The target is BolA-like protein 3 from Mollusca.

Target sequence: MTEGEQKIFQVLKKKFPKHTEIQVADISGGCGAMFEVSIEAEEFRGLKTVKQHMLVNQALKEEIAQMHGMRINTKVPS

Starting nanobody, numbered sequentially rather than by an antibody scheme: QVQLVESGGGLVQAGDSLTLSCAASGRTDDIDEMGWFRQHPGKEREFVASINVVVGRTYYADSVKGRFTISRDDVKNMVYLQMNSLKPEDTAVYYCAATLWVLKGLPEEFVEYWGQGTQVTVSS

In silico complex, binder last:
């Protein structure tokens, strides 16, 4: 994992202790400009997708401010 | 499948105000950014304004700052562009745009869905 991927992963792990899956990929060729995040977490249960994305936005507020773009995928554990 | 439908365009006088609306329908839950582009006659389409529909952060082209305001209505699944102090230079077809990316601004290459456009004509 790149340094940026590791940082985002650790923030999400801390903020979503009931996660079942976290994947972070730098999709800008390692430049730290663009990331795709997939997170499956019990914290999302009962929330509409927009609220799930809001929680991820809030958790990564400082990291998002330092990059150009992020694609967020959220899922509730089965 | 997301469909975007613009409304509110028309012919106005310089100095007038006009509000454009964009209604999103279909699978809209994953949309993170929406915005407006415009195309002047004979020119390339250009960015006007965008809003992150999840957290409400807004971005504006320099040419419209202070005159245009982008806003949203989550209940109606609508995005609006309030255009004040209109100039003949604002004459263009205005397009609604949407993407699933979280961005600062909305680069055209990241737009995933486009509306059909609405004409705004500002006479002097």
């Amino acid at each position: 994992m790149t340094e940026g991927e590791q940082k985002i992963f650790q923030v999400l792990k801390k903020k979503f202790p009931k996660h079942t899956e976290i994947q972070v990929a730098d999709i800008s060729g390692g430049c730290g400009a663009m990331f795709e995040v997939s997170i499956e977490a019990e914290e999302f249960r009962g929330l509409k997708t927009v609220k799930q994305h809001m929680l991820v936005n809030q958790a990564l507020k400082e990291e998002i401010a330092q990059m150009h773009g992020m694609r967020i995928n959220t899922k509730v554990p089965s | 499948q997301v469909q975007l439908v613009e409304s509110g365009g028309g012919l106005v006088q310089a100095g007038d105000s006009l509000t454009l609306s964009c209604a999103a329908s279909g699978r809209t839950d994953d949309i993170d950014e929406m915005g407006w582009f415009r195309q002047h006659p004979g020119k390339e389409r250009e960015f006007v304004a965008s809003i992150n529909v999840v957290v409400g952060r807004t971005y504006y082209a320099d040419s419209v700052k202070g005159r245009f305001t982008i806003s949203r209505d989550d209940v109606k699944n609508m995005v609006y562009l309030q255009m004040n102090s209109l100039k003949p230079e604002d004459t263009a077809v205005y397009y609604c745009a949407a993407t699933l990316w979280v961005l600062k601004g909305l680069p055209e290459e990241f737009v995933e869905y486009w509306g059909q456009g609405t004409q705004v004509t500002v006479s002097s």

All structures and effects described here are computed predictions, plausible but untested by experiment.

What happens when the binder's CDR3 changes leucine 100 to histidine and phenylalanine 110 to tyrosine? Leu100 rests against target Arg71, and Phe110 against target Met34.

Result: The pair is predicted to be neutral, and the starting design remains the current lead. Both new rings keep the old partners, so the added polarity seems to bring no net gain.

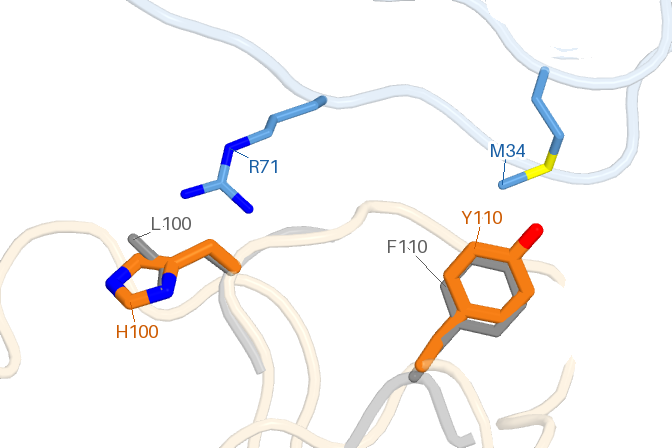
Leucine 100 to histidine and phenylalanine 110 to tyrosine near target Met34 and Arg71, with old side chains gray, new ones orange and target residues blue. The close-ups each come from a single predicted structure, whose polar contacts are dashed; the text follows the consensus of the predictions, so the two can differ.

How does CDR2 respond to valine 54 to alanine plus valine 55 to threonine? Val54 lies on the target's helical Val50, His53 and Met54, while Val55 touches target Asn57.

Result: This design ranks better and becomes the lead. Ala54 gives up Val50 but keeps His53 and Met54, and Thr55 stays on Asn57. A smaller side chain may fit the helix more easily, or a hydroxyl may suit the polar asparagine; their effects cannot be separated.

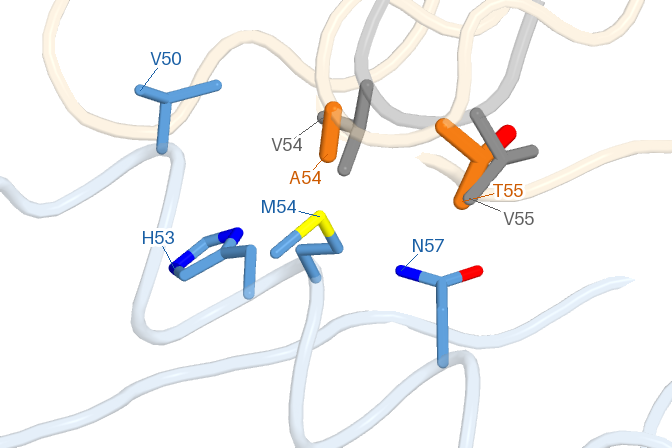
Valine 54 to alanine and valine 55 to threonine beside target Val50, His53, Met54 and Asn57.

What about leucine 103 to tyrosine in CDR3? Leu103 only grazes target His68 and Gly69.

Result: The substitution is predicted to be strongly deleterious. Tyr103 presses on target Met34, His68 and Gly69, and binder Asn52 gains a hydrogen bond to target Asn57. However, binder Asp29, Ala54 and Trp101 lose touch with target Thr49, His53 and Gly69, respectively, suggesting that the bulky ring shifts the whole binder.

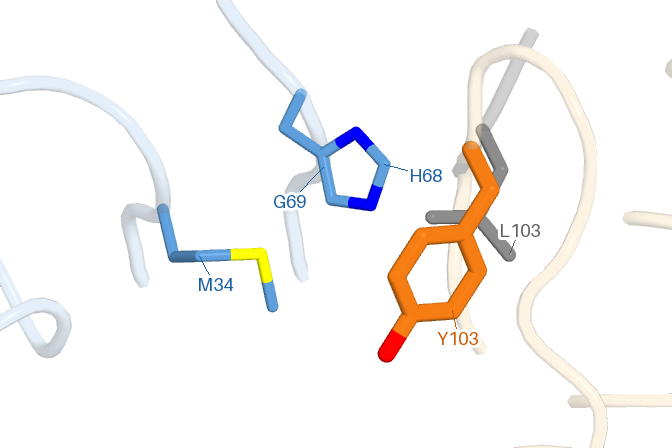
Leucine 103 to tyrosine near target Met34, His68 and Gly69.

How does leucine 100 to histidine fare alone? In the current lead, Leu100 still leans on target Arg71.

Result: It comes out ahead in the prediction and is carried forward. His100 only brushes target Met70 and Arg71, so contacts do not explain the gain. Earlier, Tyr110 or the original CDR2 may have masked the benefit.

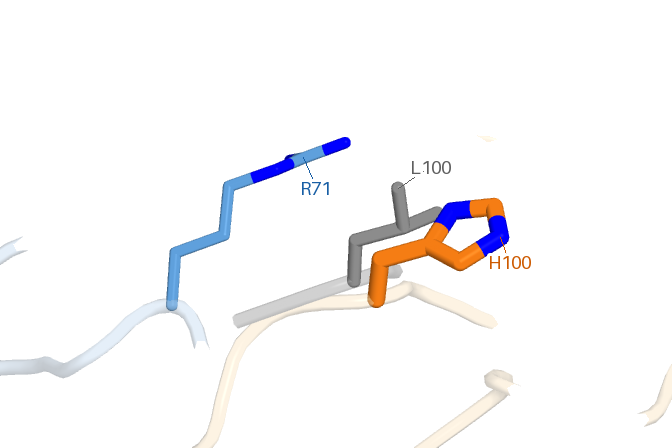
Leucine 100 to histidine beside target Arg71.

What follows from tryptophan 101 to phenylalanine? This CDR3 residue spans target Ile27, Met34, Gly69, Met70 and Arg71.

Result: The change is predicted to be harmless but no help, so the lead stands. Phe101 keeps only Met34 and Arg71, and binder Glu112 loses its salt bridge to Arg71. A ring against these two target strand residues appears sufficient.

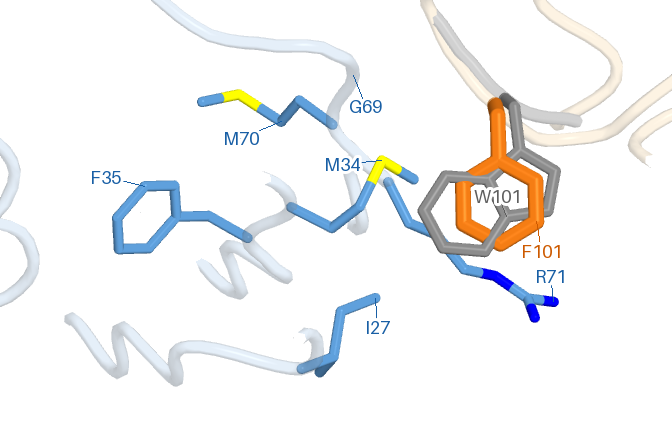
Tryptophan 101 to phenylalanine among target Ile27, Met34, Gly69, Met70 and Arg71.

Next, what do alanine 54 to aspartate and leucine 103 to tyrosine do together? Ala54 sits on target His53 and Met54, and Leu103 skims target His68 and Gly69.

Result: The design ranks far worse, with no reliable placement on the target. Tyr103 was already costly alone; a charge beside the target's methionine may add to the trouble.

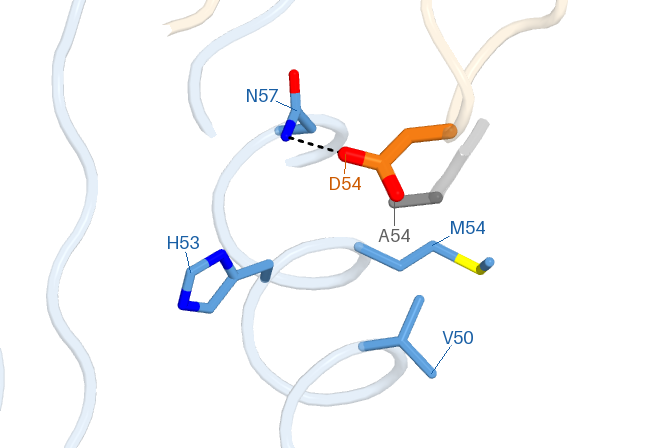
Alanine 54 to aspartate near target Val50, His53, Met54 and Asn57.

What if threonine 58 to proline accompanies tryptophan 101 to phenylalanine? Thr58, in CDR2, has no consistent target contact, whereas Trp101 covers the patch around target Met34 and Arg71.

Result: The combination is predicted to be beneficial, and both substitutions enter the lead. Phe101 again holds Met34 and Arg71, and the Glu112 salt bridge again disappears, while binder Lys104 gains a hydrogen bond to the backbone of target Ile64. Since Phe101 alone was neutral, Pro58 probably makes the difference, perhaps by stiffening CDR2, as it stays off the target.

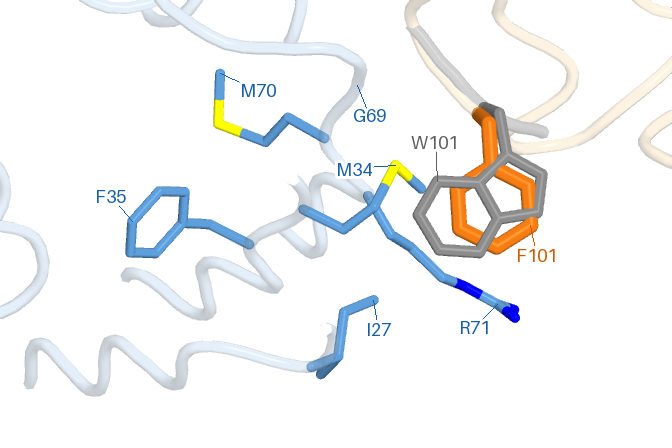
Tryptophan 101 to phenylalanine beside target Ile27, Met34, Gly69, Met70 and Arg71.

How do lysine 104 to proline and phenylalanine 110 to tyrosine affect CDR3? Lys104 hydrogen-bonds to the backbone of target Ile64, Ala65 and Met67, and Phe110 contacts target Met34 and His68.

Result: This design comes out behind. Pro104 merely grazes His68, Tyr110 retains only Met34, and binder Leu103 settles against Met34. The likely cost is the lysine's amine, which suits the exposed carbonyls at the end of a target helix.

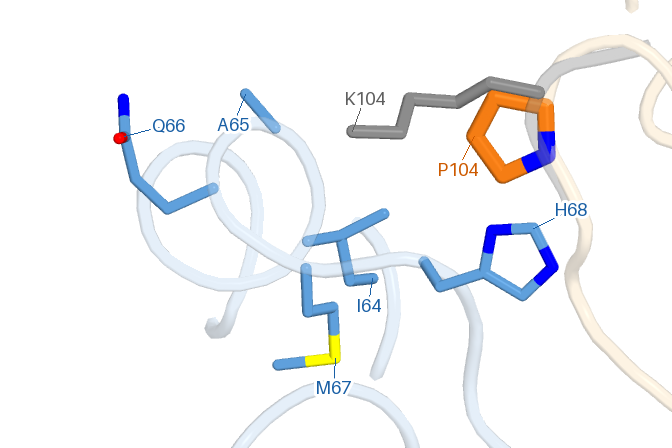
Lysine 104 to proline beside the target stretch from Ile64 to His68.

What comes of arginine 57 to proline with leucine 103 to isoleucine? Binder Arg57, in CDR2, has no lasting target contact, and Leu103 lightly touches target His68 and Gly69.

Result: The prediction places this pair far behind the lead. Pro57 stays off the target, Ile103 rests on His68, and binder Lys104 gains contact with target Ala65. Binder Asn52, Ala54 and Lys104 lose their links to target Asn57, His53 and Ile64, respectively. Either substitution could be distorting its loop.

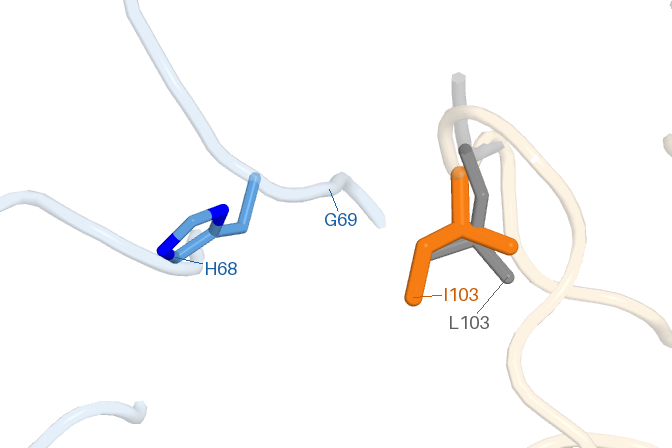
Leucine 103 to isoleucine near target His68 and Gly69.

And phenylalanine 101 to methionine with leucine 103 to valine? Phe101 lies against target Met34 and Arg71, with Leu103 at the edge of target His68 and Gly69.

Result: Together they are predicted to be harmful. Met101 adds target Met70, Val103 touches as lightly as leucine did, and binder Glu112 regains its salt bridge. Yet binder His100 leaves Arg71, and Lys104 loses its bonds to target Ile64 and Met67. Those losses may outweigh the gains, though neither substitution can be singled out.

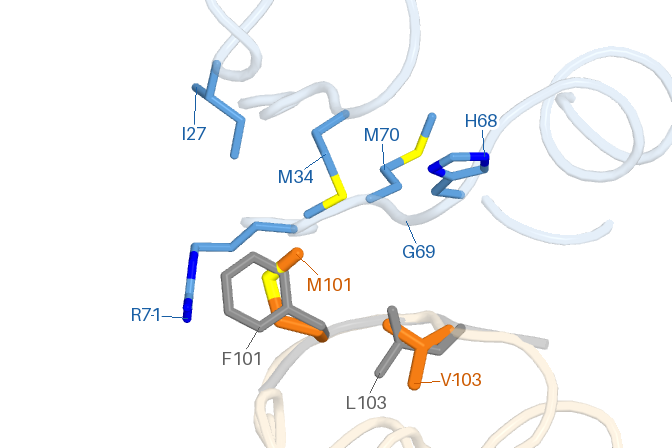
Phenylalanine 101 to methionine and leucine 103 to valine near target Met34, His68, Gly69, Met70 and Arg71.

What does lysine 104 to proline do by itself? Lys104 bonds to the target backbone at Ile64, Ala65 and Met67.

Result: The design ranks worse. Pro104 again just brushes target His68, while binder Leu103 meets target Met34. Proline cannot donate hydrogen bonds, and it suffices for a setback without Tyr110.

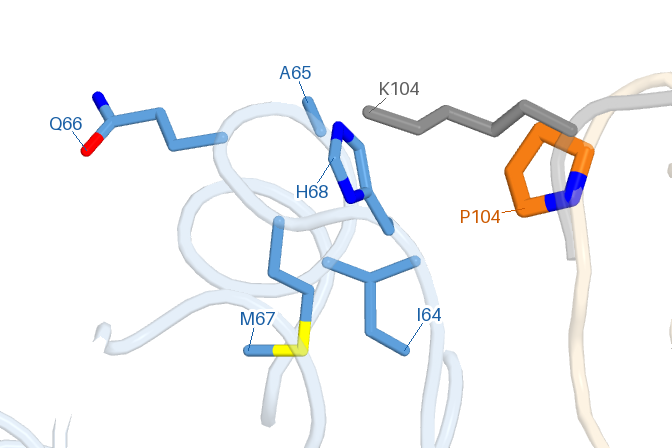
Lysine 104 to proline near target Ile64, Ala65, Met67 and His68.

What is the effect of glycine 105 to leucine? Gly105, in CDR3, makes no steady contact with the target.

Result: A strongly deleterious effect is predicted. Leu105 finds no target partner either, and neighboring Lys104 loses its bond to target Ile64. The loop may need a backbone shape that glycine adopts easily and leucine does not.

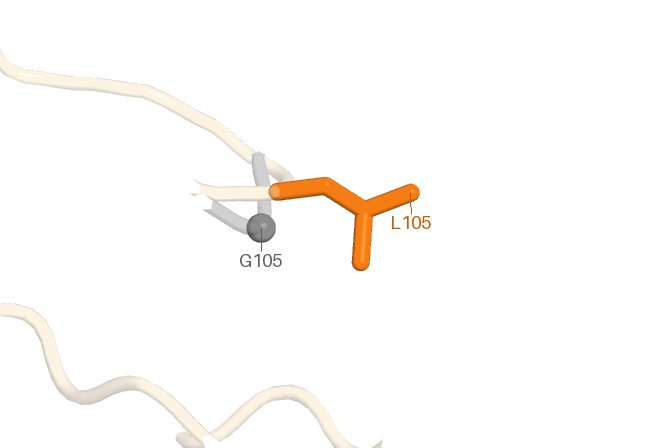
Glycine 105 to leucine, with no target residue close enough to draw.

How does valine 102 to isoleucine compare? In CDR3, Val102 forms a backbone-to-backbone hydrogen bond with target Met70 and rests its side chain on target Ile72.

Result: It ranks worse than the lead. Ile102 keeps both interactions and binder Leu103 gains target Met34, so the contacts offer no clear reason. The space beside this target strand may be too snug for another carbon.

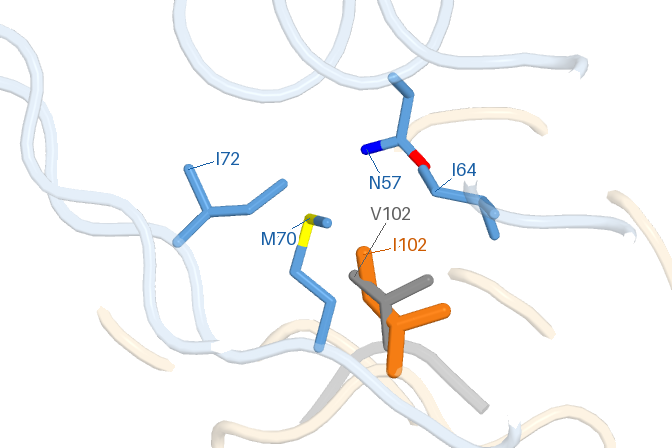
Valine 102 to isoleucine among target Asn57, Ile64, Met70 and Ile72.

What happens with alanine 54 to isoleucine and leucine 103 to glutamine? Ala54 meets target His53 and Met54, while Leu103 has slight contact with target His68 and Gly69.

Result: This design falls far behind, and its position on the target is uncertain. Isoleucine might crowd the target helix, or glutamine might unsettle CDR3.

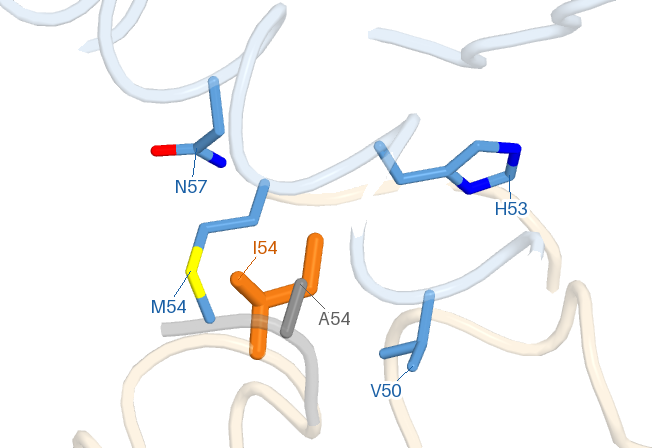
Alanine 54 to isoleucine near target Val50, His53, Met54 and Asn57.

How do aspartate 29 to histidine and lysine 104 to leucine fare? Asp29, in CDR1, touches target Thr49, and Lys104 bonds to the backbone of target Ile64, Ala65 and Met67.

Result: The pair is predicted to be deleterious. His29 keeps Thr49, but Leu104 only leans on Ala65. Binder Val102 gains target Ile64, while Phe110 loses target His68. As with proline, the missing lysine bonds are the likeliest cause, although His29 may contribute.

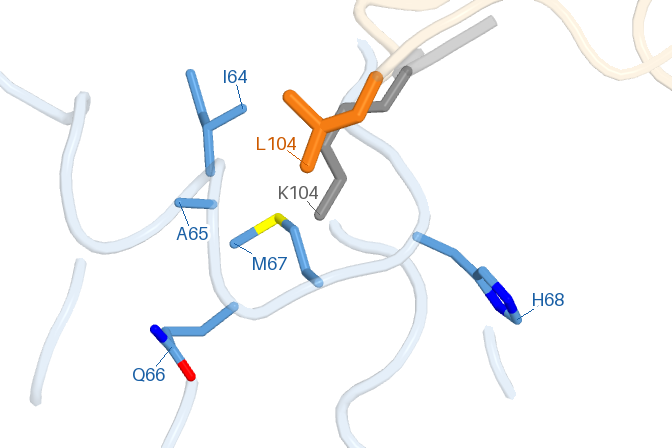
Lysine 104 to leucine beside the target stretch from Ile64 to His68.

What about threonine 55 to leucine with phenylalanine 110 to valine? Thr55 contacts target Asn57, and Phe110 lies on target Met34 and His68.

Result: The design ranks far worse. Leu55 stays on Asn57, but Val110 loses steady contact with the target, and binder Lys104 loses its bond to target Ile64. Valine is probably too short to replace the ring, though leucine may also suit the polar asparagine poorly.

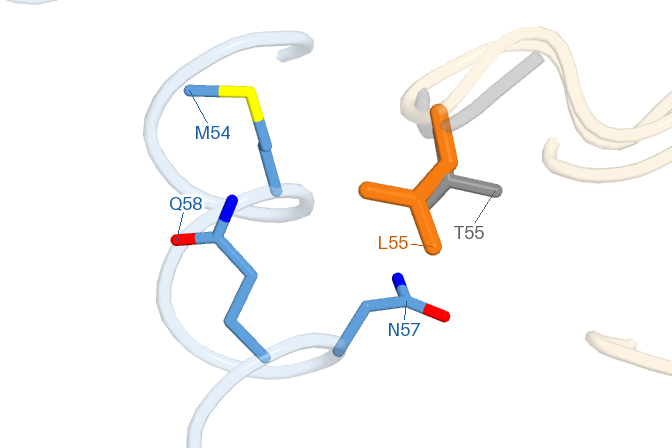
Threonine 55 to leucine near target Met54, Asn57 and Gln58.

The best design overall carries valine 54 to alanine, valine 55 to threonine, threonine 58 to proline, leucine 100 to histidine and tryptophan 101 to phenylalanine. It ranks far better than the start, with a confidently predicted interface.

Its sequence: QVQLVESGGGLVQAGDSLTLSCAASGRTDDIDEMGWFRQHPGKEREFVASINVATGRPYYADSVKGRFTISRDDVKNMVYLQMNSLKPEDTAVYYCAATHFVLKGLPEEFVEYWGQGTQVTVSS

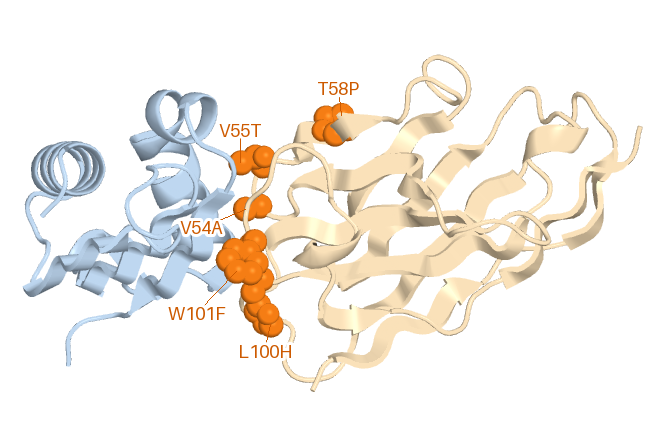
The whole final complex, with the target pale blue, the binder pale orange and side chains that differ from the start as orange spheres.

For this target, the predictions favor a CDR3 with valine at 102, pairing its backbone with target Met70 and fitting against Ile72, and lysine at 104, bonding to the backbone of target Ile64, Ala65 and Met67. They favor aromatic rings at binder positions 101 and 110 against target Met34, and histidine at 100 beside target Arg71. On the target's helical face, small Ala54 and polar Thr55 do well together, apparently supported by Pro58. Binder Asp32 and Asn52 hydrogen-bond to target His53 and Asn57, though neither was varied.

The predictions argue against enlarging binder Val102, removing the Lys104 amine or putting leucine in place of Gly105. Leu103 also seems best kept: every design replacing it falls behind, although only tyrosine was tried alone. Extra contact is no guarantee of improvement, and residues that hardly meet the target may matter by shaping the loops that do.